Scientist: The target is a histidine phosphotransferase from Desulfuromonadia: MDQTKQKRHTVSIDPELMDIVPTFLEYRWQDVASLQDALAHEDPCLIRKIAHNLRGAGKSFGFGAVTGIGMRLERAALTGNWSRISKFIDLLIEYLERVQPVSGR

The starting binder is a nanobody: ELQLVESGGGLVQAGGSLTVSCAASGRTSSIYLMGWSRQAPGKERELVAVITSLGVTYYADTVKGRFTISRDNAKNTLYLQMNSLKPEDTAMYYCAARGSSGDWRAYWGQGTQVTVSG

Predicted starting complex, target first:
């Protein structure tokens, strides 16, 4: 069976923060749109700025994958590696489509 | 060790305003998120507002438009400006933080009481 369609990315979120997680994720979809536009214009400074914000957002709420993708995007933008930037934007999209926040404890 | 001390609570008339503060001391360099929760008698603790290290704010629906969270990084102080107060806002207000340990509850302060009379 096609198990990849059912793969979710669970993440444990502090219980009191769960109510604002939908808004947090909405902001990350805005980041995706901004990254796609920045990539289309080959704007590495803007990509680094958005990537830095992704790192901070991930750390703030405990979304470790968002932090990691932000770090990879930052590094790829510094080297002007457009194909890696495109790959990491795709990775962010796939993560956001599959993430399953769960209340820790 | 990180310490959080709330202050500024008190008695205020409905429709009035009040600012509560939270002074952070000790290990403050690893704080990624700060915020306010509240607990009224007989109720579960609920999130009120949070602010990230980059200044992005998030509010519970019950306080949107009335409350403003802010932080002064130079003073390591978090603020909650509460306007248009209602009796339903009566609660103990707690400052909280999320740092490198990742546990929101690990940094809860002692609280400051806000009482709104009608």
């Amino acid at each position: 069976m096609d198990q990849t369609k059912q793969k979710r990315h669970t993440v444990s979120i502090d219980p009191e923060l769960m109510d604002i997680v939908p808004t947090f994720l909405e902001y990350r979809w805005q980041d995706v749109a901004s990254l796609q536009d920045a990539l289309a214009h080959e704007d590495p400074c803007l990509i680094r700025k958005i990537a830095h914000n992704l790192r901070g957002a991930g750390k703030s709420f405990g979304f470790g994958a968002v932090t990691g993708i932000g770090m990879r995007l930052e590094r790829a933008a510094l080297t002007g590696n457009w194909s890696r930037i495109s790959k990491f934007i795709d990775l962010l999209i796939e993560y956001l489509e599959r993430v399953q926040p769960v209340s820790g404890r | 060790e990180l310490q959080l001390v709330e202050s500024g609570g008190g008695l205020v008339q409905a429709g009035g305003s009040l600012t509560v503060s939270c002074a952070a001391s000790g290990r403050t360099s690893s704080i990624y998120l700060m915020g306010w929760s509240r607990q009224a008698p007989g109720k579960e603790r609920e999130l009120v507002a949070v602010i990230t290290s980059l200044g992005v704010t998030y509010y519970a629906d019950t306080v949107k438009g009335r409350f403003t969270i802010s932080r002064d990084n130079a003073k390591n102080t978090l603020y909650l400006q509460m306007n248009s107060l209602k009796p339903e806002d009566t609660a103990m207000y707690y400052c909280a933080a999320r740092g490198s340990s990742g546990d929101w509850r690990a940094y809860w302060g002692q609280g400051t009481q806000v009482t709104v009379s009608g």

How does it sit, numbering each chain sequentially?

Colleague: It covers a mostly helical patch. Binder Y58 in CDR2 lies against target I20, T23, F24, Y27 and F61. Binder Y32, L33 and R98 gather around target S60, while binder S37, R45, L47 and W104 meet the area around target E16 and L17. All structures and binding outcomes here are computed predictions, not measurements.

Scientist: The first step swaps L to Y at position 54 in CDR2, where leucine touches target N53. Which way would binding move?

Colleague: Upward, most likely. Tyrosine hydrogen-bonds to target H52 and rests against H52 and G56, so its reach may help. This variant becomes the reference, the best design so far, on which swaps are made.

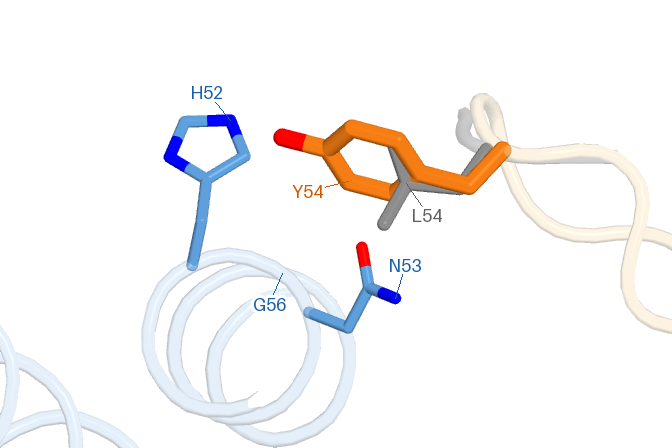
L to Y at position 54, with the old side chain gray, the new one orange, and target H52, N53 and G56 blue. Each close-up shows one of several predicted models, with close polar atoms joined by dashes; a bond that most other predictions lack is treated as absent in the text.

Scientist: Next is T to E at position 52 in CDR2, where threonine grazes target S60 and F61. Which binds more tightly, variant or reference?

Colleague: The variant, by a large predicted margin, so it becomes the reference. Glutamate settles against target A57 and F61, although binder W108 loses contact with target E16. The longer side chain probably fills space that threonine leaves empty.

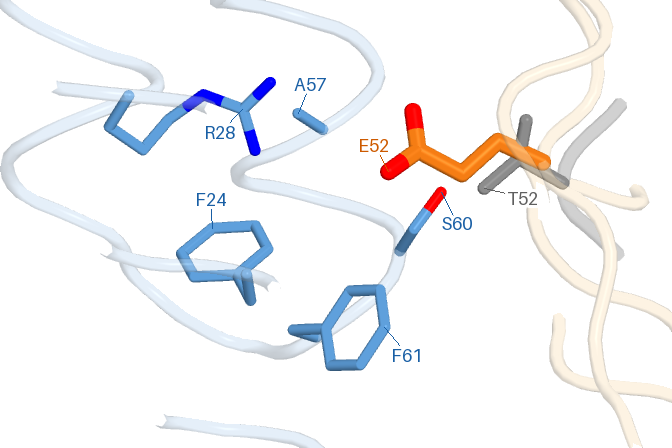
T to E at position 52, with target F24, R28, A57, S60 and F61.

Scientist: In CDR1, take Y to D at position 32 with L to Y at position 33. The old tyrosine touches target K59 and S60, the leucine L17, S60 and F61. True or false: this costs binding.

Colleague: True, a large loss is predicted. Binder D32 forms a salt bridge with target K59, and binder Y33 hydrogen-bonds to target D14. But the pose shifts, and binder Y54 and R98 lose hydrogen bonds. That rearrangement may outweigh the gains, though neither swap can be blamed alone.

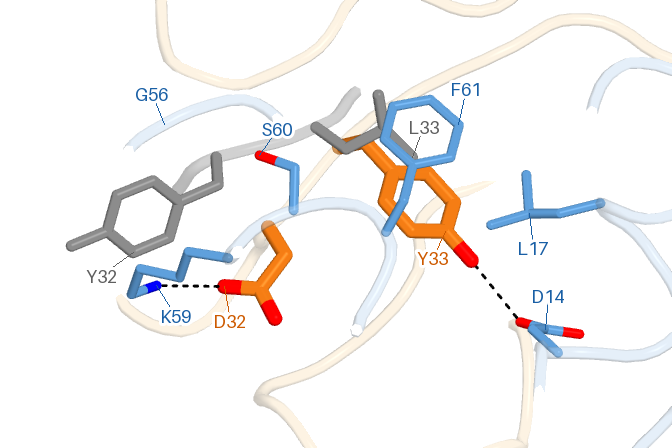
Y to D at position 32 and L to Y at position 33, with target D14, L17, K59 and S60.

Scientist: Is E to R at position 52, where glutamate meets target A57 and F61, likely to harm binding?

Colleague: Yes, likely very harmful. No reliable pose emerges, so I can only infer that arginine is too long or unsuitably charged.

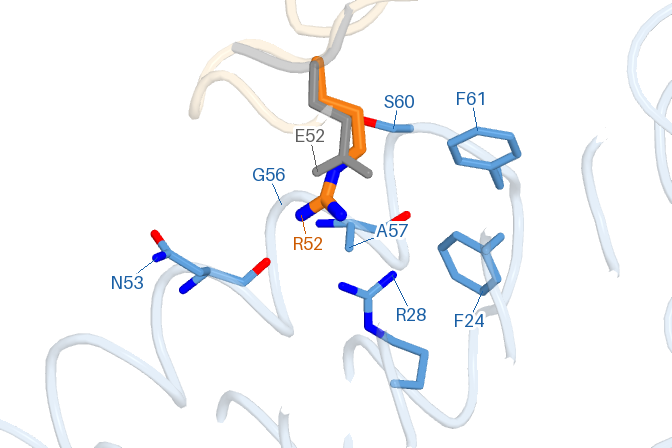
E to R at position 52, laid onto the reference pose, with target R28, A57 and F61.

Scientist: Binder R98 in CDR3 hydrogen-bonds to the backbone of target K59 and S60. Is R to W at position 98 beneficial, detrimental or neutral?

Colleague: Neutral, as modelled, so arginine stays. Tryptophan lies against target D14, E16 and L17 and hydrogen-bonds to D14, while binder W104 loses its hold on target E16. The gains and losses seem to cancel.

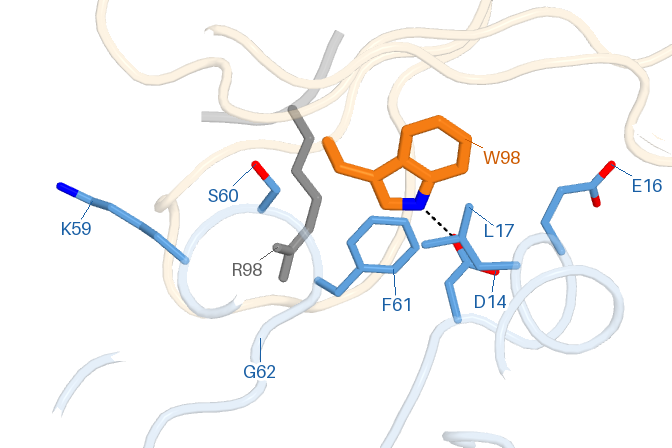
R to W at position 98, with target D14, E16, L17, K59 and S60.

Scientist: Suppose the reference acquires V to I at position 50 in CDR2, where valine just brushes target L17, I20 and F61. Where would binding go?

Colleague: Sharply downward, most likely. Isoleucine presses against target I20 and F61, while binder L47 loses target L17. The extra methyl group may crowd the interface.

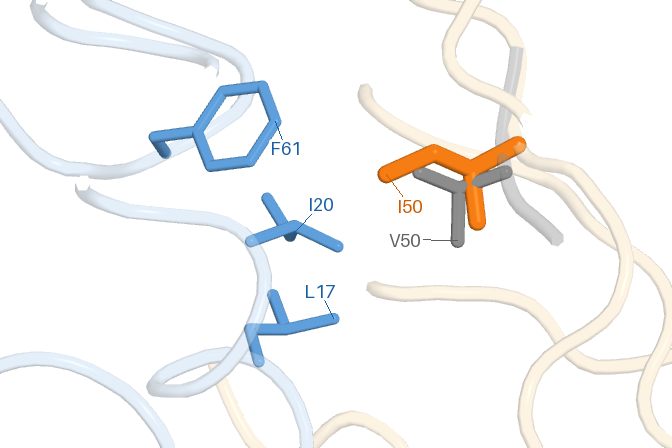
V to I at position 50, with target L17, I20 and F61.

Scientist: Now pair Y to S at position 54 with Y to Q at position 58. The first tyrosine contacts target H52 and N53, the second I20, T23, F24, Y27 and F61. Does variant or reference bind more tightly?

Colleague: The reference, by far, in the prediction. Serine makes no lasting contact, and glutamine keeps only target I20 and T23. Lost aromatic packing is a plausible cause, but this step cannot separate the swaps.

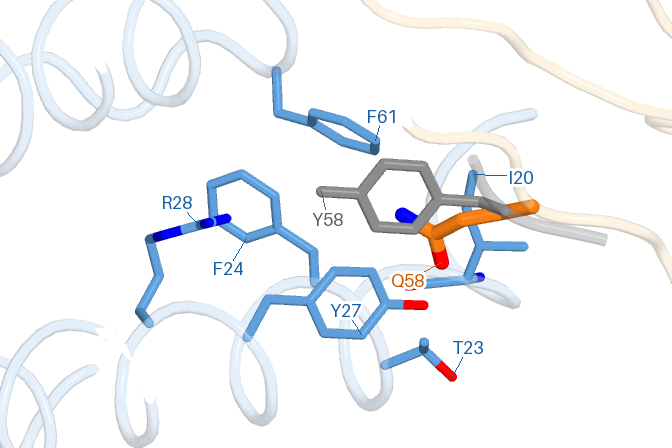
Y to Q at position 58, with target I20, T23, F24, Y27 and F61.

Scientist: True or false: Y to D at position 58 alone, removing the ring from that same patch, would cost binding.

Colleague: True, the expected loss is large. There is no dependable pose to inspect, but burying a charge among mostly nonpolar residues is probably costly.

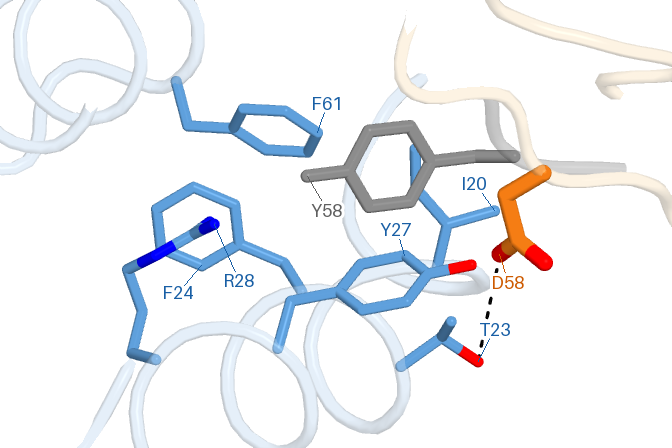
Y to D at position 58, with target I20, F24, Y27 and F61.

Scientist: Consider Y to L at position 58, on that patch, with R to I at position 98, where arginine bonds to the target backbone. Is that likely to hurt?

Colleague: Yes, likely a great deal. The pose is again uncertain, so contacts cannot explain the result or divide the blame.

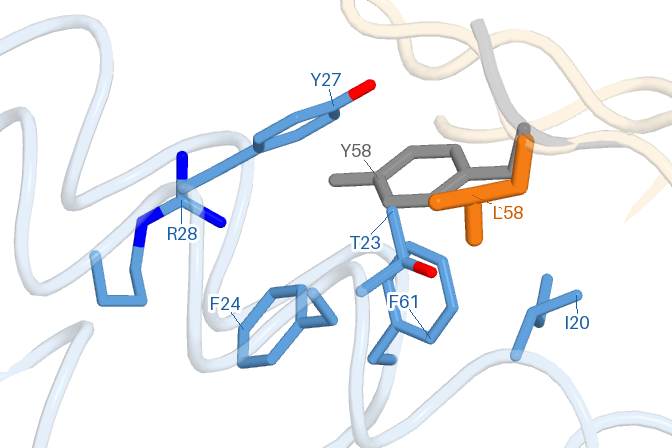
Y to L at position 58, laid onto the reference pose, with target F24, Y27 and F61.

Scientist: This step combines Y to A at position 54 with T to K at position 57, both in CDR2. Tyrosine contacts target H52 and N53, and threonine skims Y27. Beneficial, detrimental or neutral?

Colleague: Beneficial, by prediction, and both swaps enter the reference. Alanine only grazes target N53, and lysine only grazes Y27. The contacts do not explain the gain, and neither swap earns the credit alone.

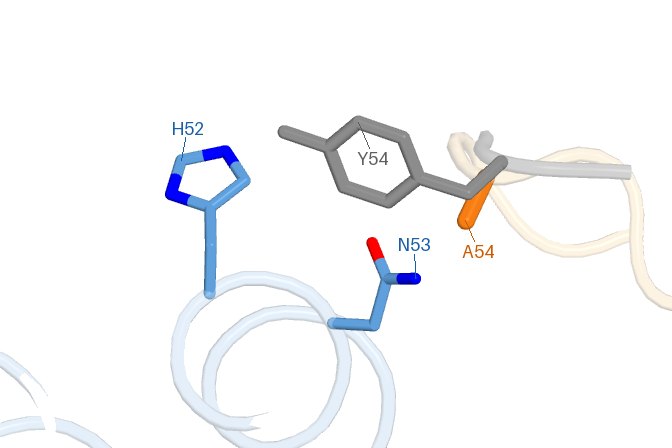
Y to A at position 54, with target H52 and N53.

Scientist: Imagine Y to L at position 58, on the aromatic patch, with R to W at position 105 in CDR3, where arginine hydrogen-bonds to the backbone of the target's own R105. Which way would binding move?

Colleague: Far downward, most likely. Leucine keeps all of tyrosine's partners, and tryptophan meets target E16 and L17, but binder Y32 and R98 each lose a contact with target S60. Either that loosening or the missing ring could be responsible.

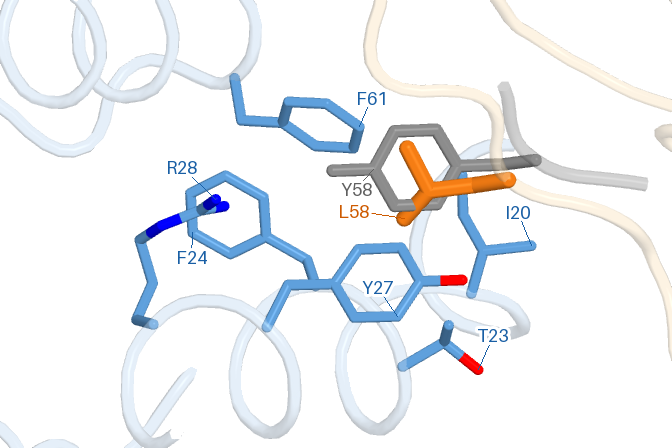
Y to L at position 58, with target I20, T23, F24, Y27 and F61.

Scientist: Binder L33 now touches target L17 and S60. Compare L to I at position 33 with the reference: which binds more tightly?

Colleague: The reference is predicted to. Isoleucine touches target S60 and F61 but gives up L17, and binder S37 loses its hydrogen bond to target E16. Branching nearer the backbone may fit less well.

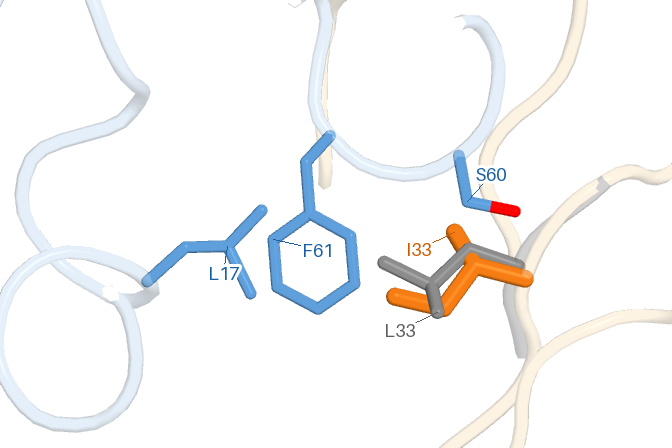
L to I at position 33, with target L17, S60 and F61.

Scientist: True or false: Y to N at position 58, where tyrosine spans the aromatic patch, would weaken binding.

Colleague: True, modelled binding falls steeply. Asparagine reaches only target I20 and seems too small and polar to cover the rings.

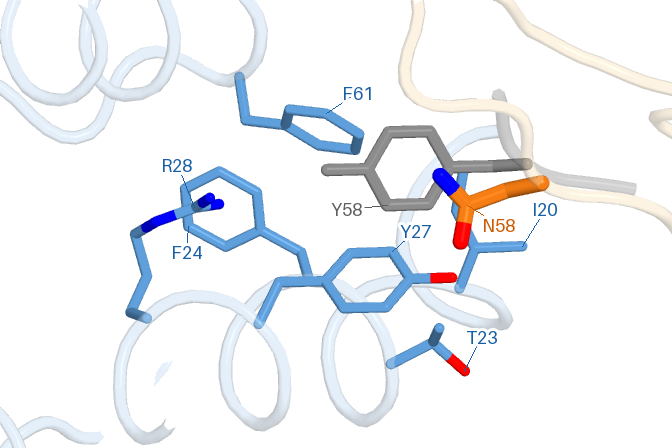
Y to N at position 58, with target I20, F24, Y27 and F61.

Scientist: Is V to I at position 56 in CDR2, where valine leans on target Y27, likely to be harmful?

Colleague: No, likely neutral, and valine stays. Isoleucine also leans on target Y27, suggesting room for extra bulk but little reward.

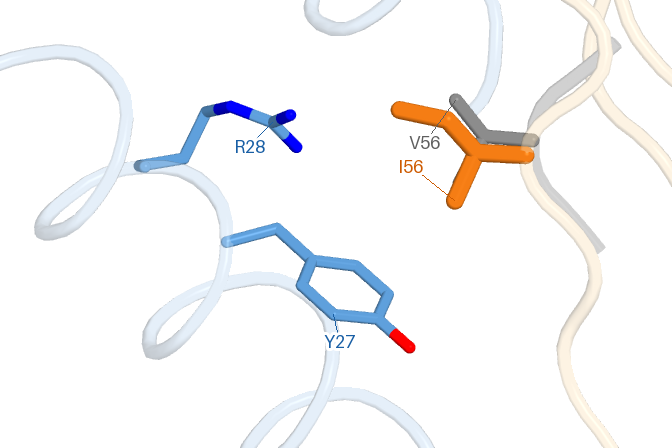
V to I at position 56, with target Y27 and R28.

Scientist: Binder Y32 rests on target K59 and S60, its backbone hydrogen-bonding to S60. Which label fits Y to H at position 32: beneficial, detrimental or neutral?

Colleague: Neutral in the prediction, so tyrosine stays. Histidine keeps the backbone bond and the contact with target K59, so a smaller ring apparently suffices.

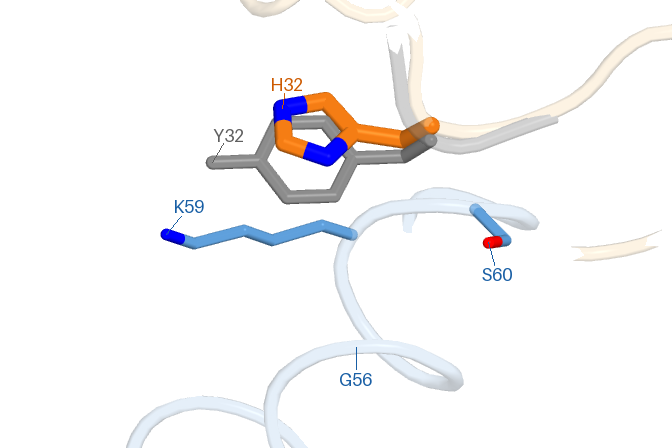
Y to H at position 32, with target G56, K59 and S60.

Scientist: If the reference takes L to G at position 33, removing the side chain against target L17 and S60, where does binding go?

Colleague: Downward, most likely. Glycine scarcely reaches target S60, and binder W104 loses its hydrogen bond to target E16. As with isoleucine, losing target L17 may matter.

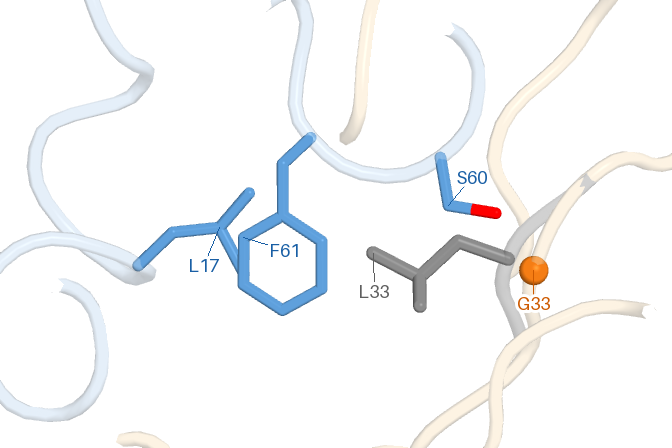
L to G at position 33, with target L17, S60 and F61.

Scientist: Take Y to K at position 32 with K to I at position 57. Tyrosine contacts target K59 and S60, and the old lysine brushes Y27. Which binds more tightly, variant or reference?

Colleague: The reference, as computed. Binder I57 gains a backbone hydrogen bond to target Y27, but binder K32 loses target K59, and framework contacts with target E16 and L17 slip. Repulsion between the lysines is possible, though neither swap is isolated.

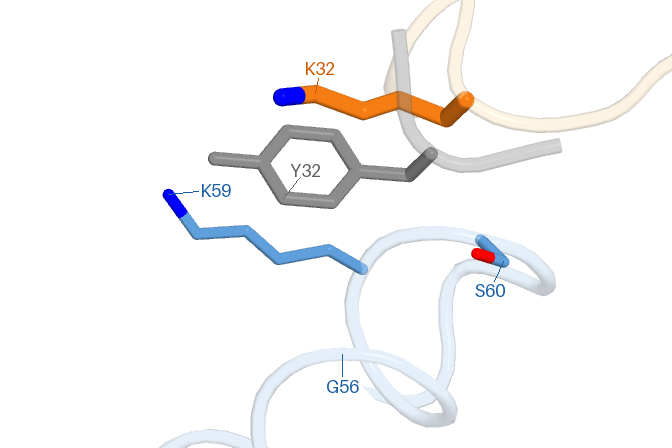
Y to K at position 32, with target G56, K59 and S60.

Scientist: True or false: E to Y at position 52, where glutamate sits against target A57 and F61, would cost binding.

Colleague: True, a large loss is predicted, with no trustworthy pose. Like arginine, tyrosine may be too bulky for a space that glutamate fits and threonine underfills.

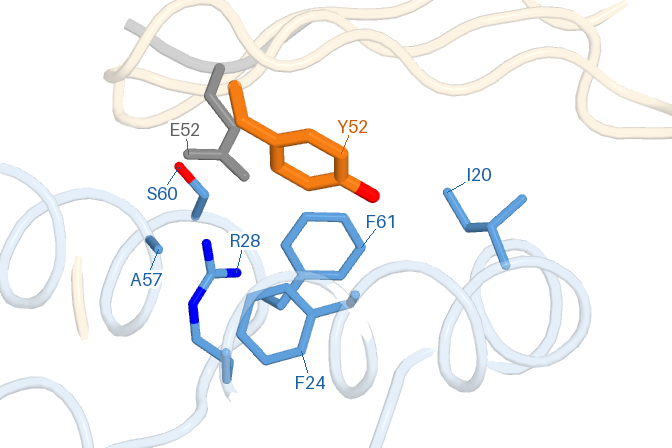
E to Y at position 52, laid onto the reference pose, with target F24, R28, A57 and F61.

Scientist: Which design ranks best overall?

Colleague: The one carrying T to E at position 52, L to A at position 54 and T to K at position 57. It has a confidently modelled interface and is predicted to bind far better than the start: ELQLVESGGGLVQAGGSLTVSCAASGRTSSIYLMGWSRQAPGKERELVAVIESAGVKYYADTVKGRFTISRDNAKNTLYLQMNSLKPEDTAMYYCAARGSSGDWRAYWGQGTQVTVSG

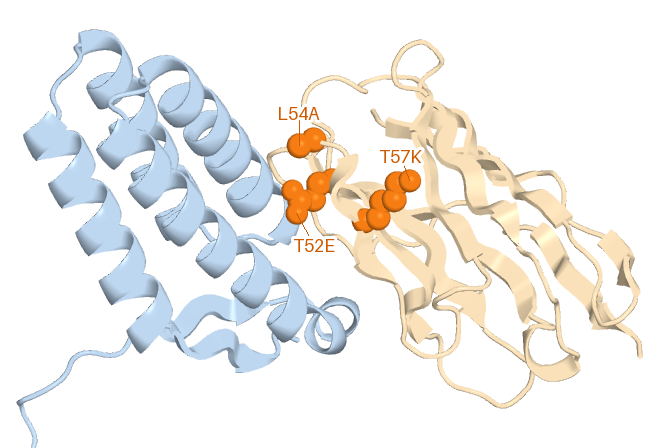
The whole final complex, with the target pale blue, the binder pale orange and the side chains that differ from the start as orange spheres.

Scientist: So what does this target want from a binder?

Colleague: The predictions favor tyrosine at binder position 58, covering target I20, T23, F24, Y27 and F61, and glutamate at 52, against target A57 and F61. They prefer leucine at 33 and valine at 50, and favor alanine at 54 with lysine at 57 as a pair. Binder S37, R45 and W104 hold target E16, though no swap tests them.

There is latitude for tyrosine or histidine at binder position 32, valine or isoleucine at 56, and arginine or tryptophan at 98. The predictions argue against small polar or charged residues at 58, arginine or tyrosine at 52, isoleucine at 50, and isoleucine or glycine at 33.